Variants of a minibinder against the molybdopterin synthase sulfur carrier subunit

The starting design was a 94-residue helical minibinder that laid its first two helices against strands and loops of the molybdopterin synthase sulfur carrier subunit from Pseudomonadota. All structures and changes in binding were computed, not measured.

Target: MNITVRYFASIREAMGTSSESLTTMATTVGALREELMARSEAAANALAHGKAVRMALNQEMCQGDAALKAGDEVAFFPPVTGG

Starting design: SPEEKEVGEGMKIYMRGQFFIYFYYAKEGDEKEAEKAKKIIVRRMNEHFDALEKVTKNKKVLKQIKKIRKLLKEEDPDINKVRKEFHKLVKLLQ

Co-folded model of the target and the binder:
């Protein structure tokens, strides 16, 4: 399926782009995260499970078990501060 | 109560992410995406408030929820103002 991925802040810096279109066999946001981590050392570090990476599906905050559909937009960003 | 703390914490975490998305697009000048994010904030915040109202007896919390709901009902809600009042609500739940 074709999806759009957006990267924000420090994750954008690590991935070297703010967004990309890609074809994936991943069926969930979490599976997509794992696929992206496999691309490079920088991606693995930025998206590592030990980091509190936030995820959104079509601008709605979600967890890794959120299901993907063709044409979806997934966002990855660091934890927001400010209480 | 334990239920109040659980619902409040889930709301806090969720809405901080939603505010981040809105302000990112607003800063970029992407009006279409910012408007989409604003509509999501209005819908999800009201849903979290519905859940919180079921589990809280705190009159200060209920009063603050009513204040924020009024802001959300405006024709073009001011998300800066909504965020400020939301932070006050979060402090009441601590």
């Amino acid at each position: 399926m074709n999806i759009t991925v957006r990267y924000f802040a420090s994750i954008r810096e690590a991935m070297g782009t703010s967004s990309e279109s890609l074809t994936t066999m991943a069926t969930t946001v979490g599976a997509l995260r794992e696929e992206l981590m496999a691309r490079s050392e920088a991606a693995a570090n930025a998206l590592a499970h030990g980091k509190a990476v936030r995820m959104a599906l079509n601008q709605e905050m979600c967890q890794g078990d959120a299901a993907l559909k063709a044409g979806d937009e997934v966002a990855f960003f660091p934890p927001v501060t400010g209480g | 109560s334990p239920e109040e703390k659980e619902v409040g914490e889930g709301m806090k975490i969720y809405m901080r992410g939603q505010f981040f998305i809105y302000f990112y697009y607003a800063k970029e000048g992407d009006e279409k995406e910012a408007e989409k994010a604003k509509k999501i904030i209005v819908r999800r915040m009201n849903e979290h408030f519905d859940a919180l109202e079921k589990v809280t007896k705190n009159k200060k919390v209920l009063k603050q929820i009513k204040k924020i709901r009024k802001l959300l009902k405006e024709e073009d809600p001011d998300i800066n103002k909504v965020r400020k009042e939301f932070h006050k609500l979060v402090k009441l739940l601590q």

On binder helix 1, F20 rested against target F8, F77 and V80, and Q18 hydrogen-bonded to the target backbone. Helix 2 ran alongside target Q59 and E60. Each design was made from, and compared with, the best one so far, called the baseline. Mutations always refer to the binder.

1. Y25N+I40L replaced a tyrosine that hydrogen-bonded to target R6 and touched Q59, and an isoleucine lying against target Q59 and E60. The design scored below the baseline. It could not be placed reliably on the target; asparagine may be too short to reach R6, but neither mutation was tested alone.

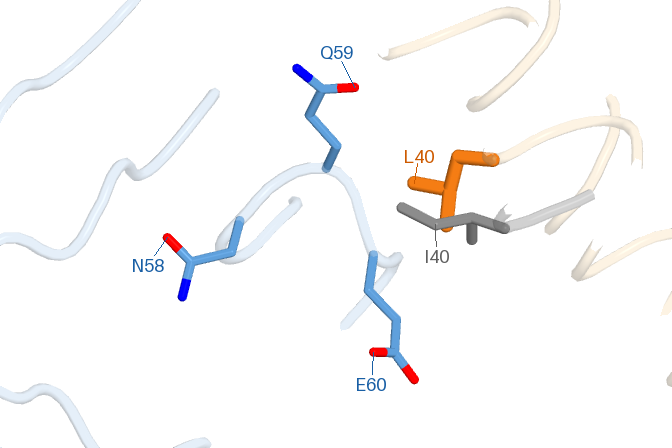
I40L near target N58, Q59 and E60, with the old side chain gray, the new one orange and target residues blue. These views use one predicted model apiece and draw its polar contacts as dashes; the text goes by what most predictions agree on, which may be fewer bonds.

2. G17W+R83A altered a glycine that grazed target M61, F77 and V80, and a helix 4 arginine just within reach of target G82. The pair was predicted to be harmful. No dependable model of the complex emerged, possibly because an indole ring cannot fit where helix 1 approaches the target so closely.

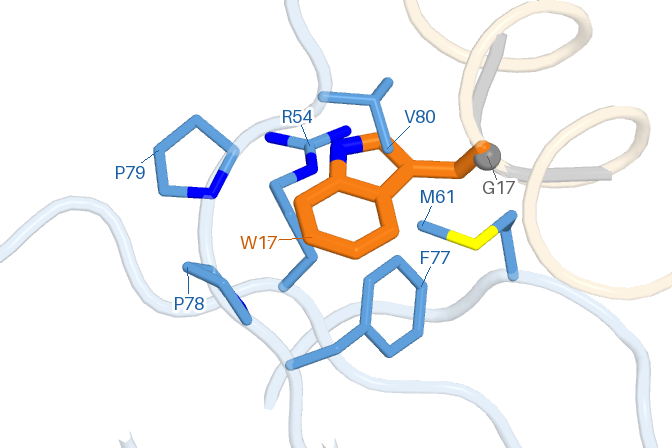
G17W, laid onto the earlier design's pose, near target M61, F77 and V80.

3. R16F+E33K changed an arginine resting on target V80 and a glutamate that hydrogen-bonded to target Q59 near the like-charged E73. The mutations were predicted to stabilize the complex greatly, and both entered the baseline. F16 covered target V80, T81 and G82, while K33 formed a salt bridge with target E73, despite lying near the positive R6. Binder I13, Y24 and R83 gained contacts with target R54, R6 and G82, respectively. Broader packing and a better charge match may both have contributed.

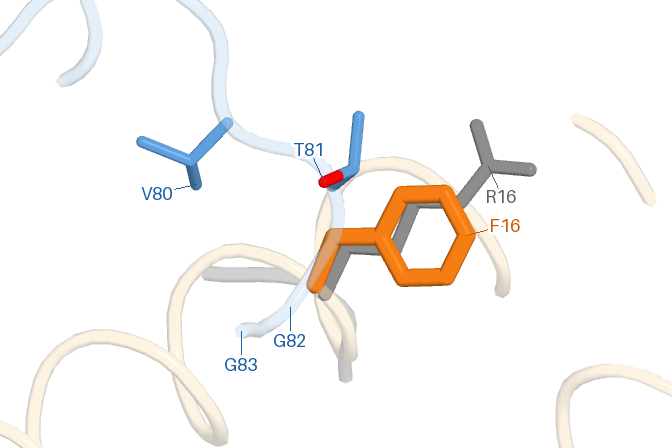
R16F beside target V80, T81, G82 and G83.

4. K33Y+R44V replaced two residues that formed salt bridges, with target E73 and E60 respectively. This design scored far below the baseline. Y33 only skimmed target R6, Q59 and E73, and V44 made no lasting contact, suggesting that neutral side chains could not make up for the lost charge pairing.

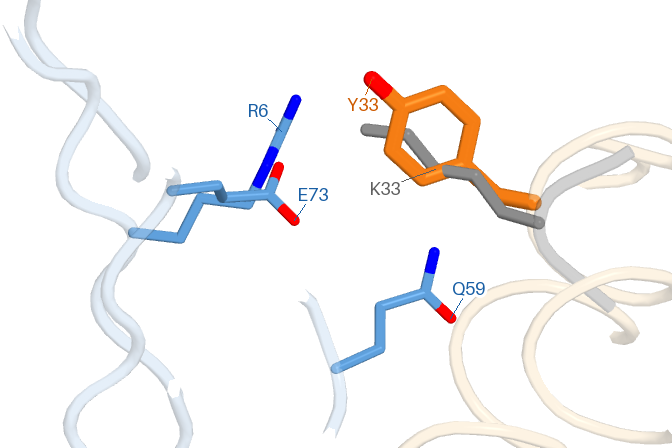
K33Y among target R6, Q59 and E73.

5. Y14Q+F23L removed two aromatic rings from helix 1, the first lying on target M61 and the second without a consistent partner. The change was predicted to be advantageous and was carried forward. Q14 merely brushed target M61, as L23 did target G82, so the contacts do not explain the gain.

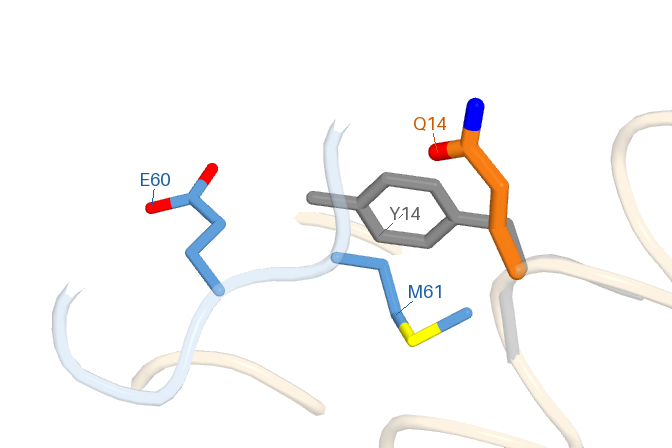
Y14Q next to target E60 and M61.

6. Q18H+E75K changed a glutamine that touched target M61 and hydrogen-bonded to the backbone of Q59 and M61, plus a loop glutamate with no regular target contact. The pair was predicted to be severely damaging. The binder's placement was uncertain, but a rigid histidine ring may be unable to reproduce the amide's hydrogen bonds.

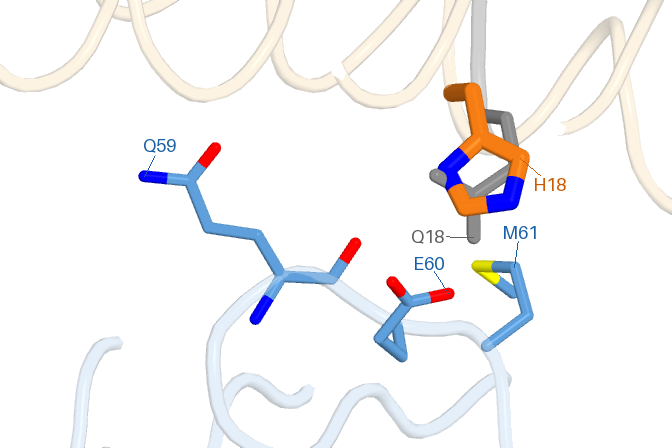
Q18H beside target Q59, E60 and M61.

7. G17K, made alone, added a long, charged side chain where glycine had lightly touched target M61, F77 and V80. It was predicted to destabilize the complex greatly. As with tryptophan in design 2, no reliable arrangement was found, which suggests there is little room for a side chain here.

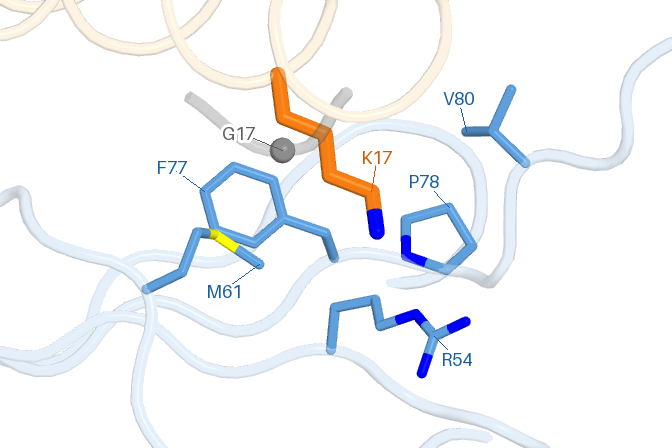
G17K among target R54, M61, F77, P78 and V80.

8. K33Y+R43Y put tyrosines in place of the lysine paired with target E73 and an arginine paired with target E60. The design scored far below the baseline. Its contacts could not be assigned with confidence, although losing positive charges opposite target acids, as in design 4, is a plausible cause.

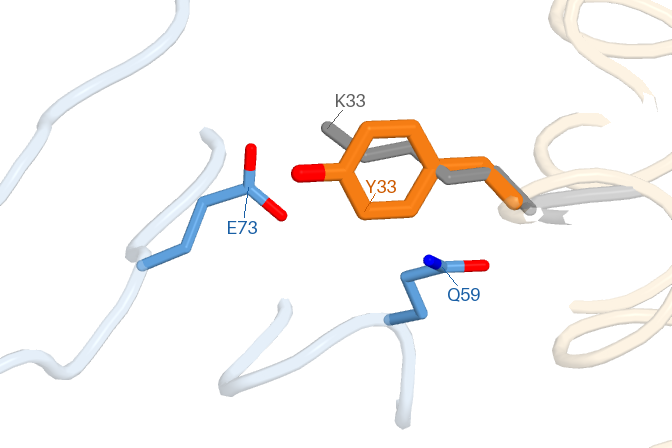
K33Y near target Q59 and E73.

9. F16R+F20L exchanged the phenylalanine on target V80, T81 and G82, and the one on target F8, F77 and V80. The combination was predicted to be damaging. R16 hardly reached target G83, and L20 kept F77 and V80 but lost F8. Binder Y25 also lost its hydrogen bond to target R6. New packing by binder I21 and Y24 apparently did not compensate.

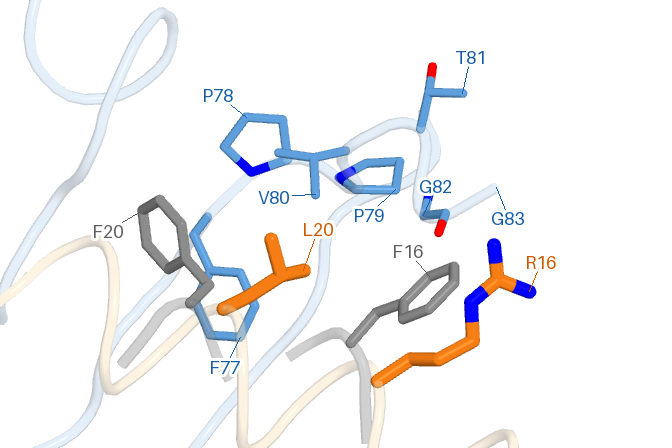
F16R+F20L along target residues F77 to G83.

10. F16I+R83L altered the ring covering target V80, T81 and G82, and an arginine that in this baseline hydrogen-bonded to the backbone of target G83. The result was predicted to be very harmful. I16 reached only V80, and L83 had no stable target contact. The smaller packing surface, the missing hydrogen bond or both could be responsible.

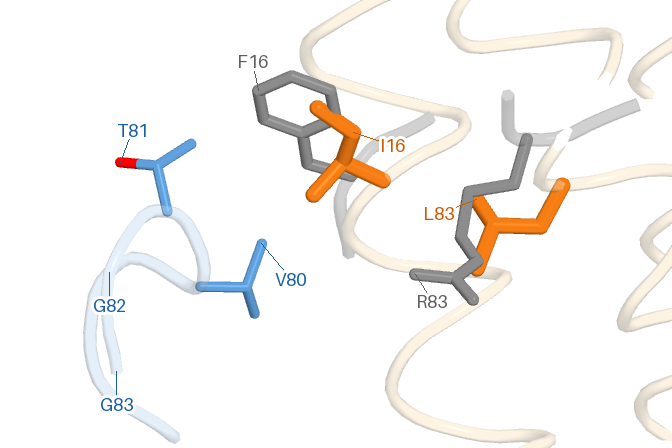
F16I+R83L beside target V80, T81, G82 and G83.

11. I13W enlarged a helix 1 residue that lay against target R54. It scored below the baseline. W13 touched target M61, C62 and Q63 as well as R54, but binder K33 lost its packing on target Q59, and binder K36 its hydrogen bond to the backbone of target N58. The bulky ring may have shifted the binder, though these contacts alone do not settle the cause.

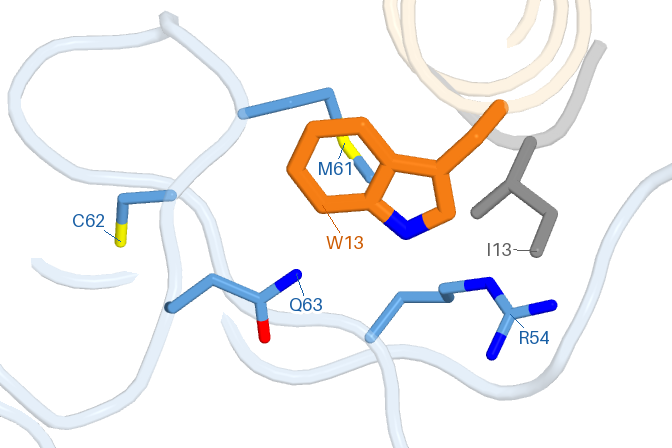
I13W near target R54, M61, C62 and Q63.

12. Q18K+I40K introduced lysines at the glutamine bonded to the backbone of target Q59 and M61, and at the isoleucine against target Q59 and E60. A large destabilization of the complex was predicted. The model gave no trustworthy placement. Lysine cannot both donate and accept hydrogen bonds as glutamine does, which may matter, but I40K could also have contributed.

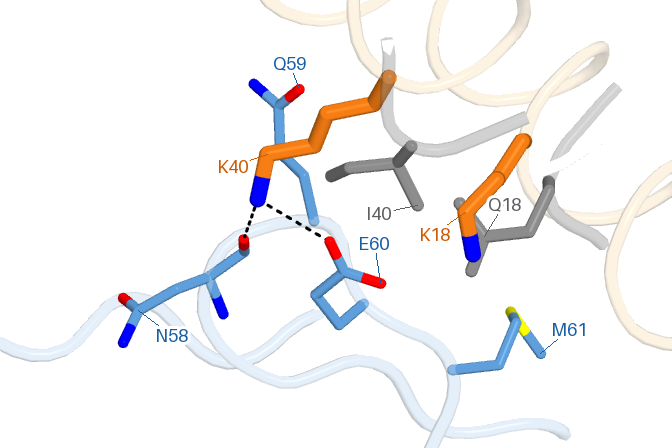
Q18K+I40K around target N58, Q59, E60 and M61.

13. R44K swapped one positive residue for another on helix 2, where the arginine by now made only marginal contact with target E60. It was predicted to be tolerated, scoring about level with the baseline, and was not carried forward. K44 formed a salt bridge with E60, so either basic side chain seems to serve.

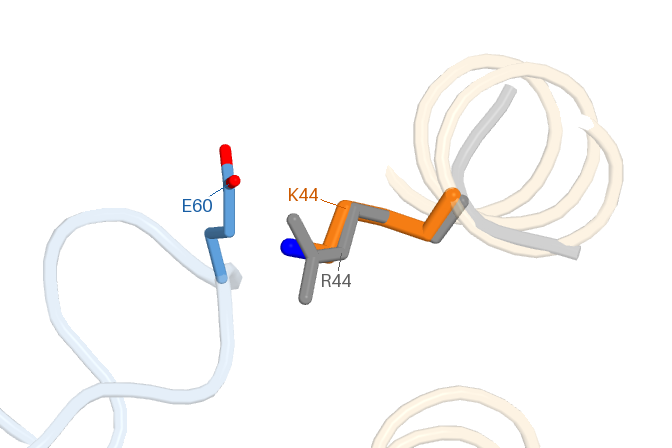
R44K opposite target E60.

14. K33Q+R83V replaced the lysine that contacted target Q59 and E73, and the arginine bonded to the backbone of target G83. The design scored far below the baseline. Q33 hydrogen-bonded to Q59 but offered E73 no salt bridge, and V83 made no persistent target contact. Either lost interaction might account for the drop.

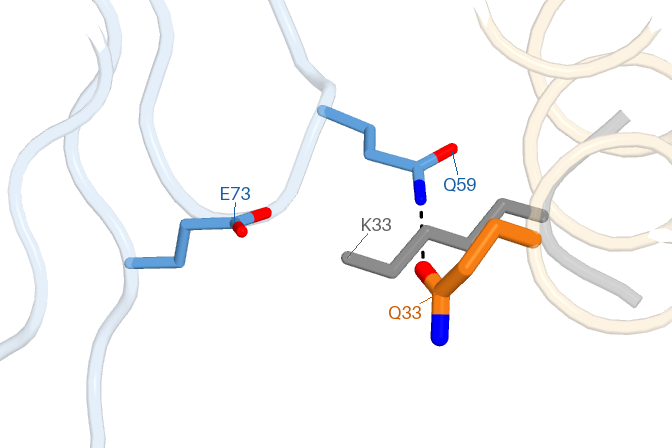
K33Q near target Q59 and E73.

15. Y24A truncated a helix 1 tyrosine that hydrogen-bonded to target R6 and leaned on F8. The mutation was predicted to be helpful and joined the baseline. A24 still touched F8, while neighboring binder Y25 gained packing on target R6 and F8 and a hydrogen bond to E73. Removing one ring probably let the next settle closer. Binder I13 lost its packing on target R54, and the two helix 2 contacts lost in design 11 disappeared here too, so none of these appears essential.

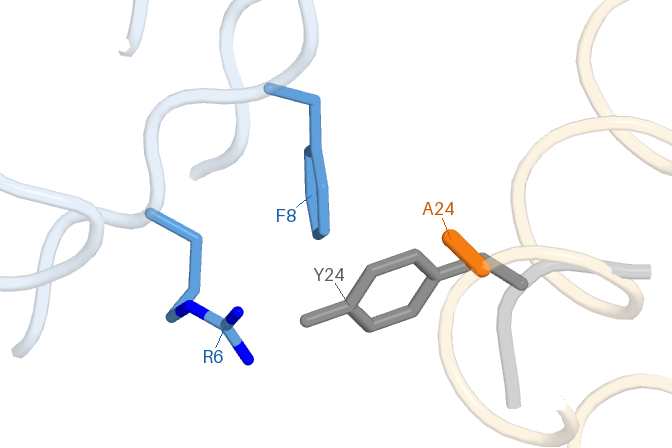
Y24A beside target R6 and F8.

16. K33Q+K36R changed two helix 2 lysines, the first paired with target E73 and the second resting on target Q59. Together they were predicted to be strongly damaging. R36 added packing and a backbone hydrogen bond at target N58, but Q33 bonded only to Q59, and binder Y25 came off target F8. The missing salt bridge, shared with design 14, is the likeliest explanation.

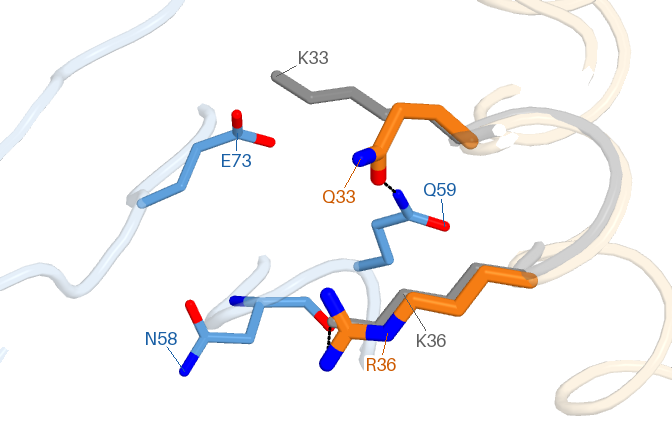
K33Q+K36R near target N58, Q59 and E73.

The best overall was design 15, which carried Y14Q+R16F+F23L+Y24A+E33K. It scored far above the starting design, and its interface was predicted with confidence.

Final design: SPEEKEVGEGMKIQMFGQFFIYLAYAKEGDEKKAEKAKKIIVRRMNEHFDALEKVTKNKKVLKQIKKIRKLLKEEDPDINKVRKEFHKLVKLLQ

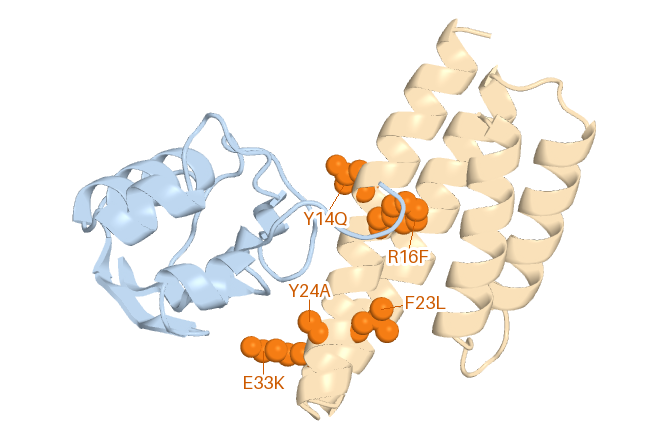
The final complex, with the target pale blue, the binder pale orange and side chains that differ from the start as orange spheres.

Against this target, the predictions favored aromatic side chains at binder positions 16 and 20, covering target F8, F77 and V80 to G82. They also favored glycine at 17 and glutamine at 18, the latter bonding to the backbone of target Q59 and M61. A small residue at 24 suited the tyrosine at 25, which engaged target R6, F8 and E73, while binder E28 paired with R6. On helix 2, the preferred pattern was lysine at 33 facing target E73, isoleucine at 40 against Q59 and E60, and positive charge at 43 and 44 near E60.

The predictions argued against bulk at binder positions 13 and 17, neutral replacements for K33 or R83, and loss of the Q18 amide or the rings at 16, 20 and 25. Only positions 13, 17, 24 and 44 were varied alone, so the other preferences are inferred from paired mutations and modelled contacts.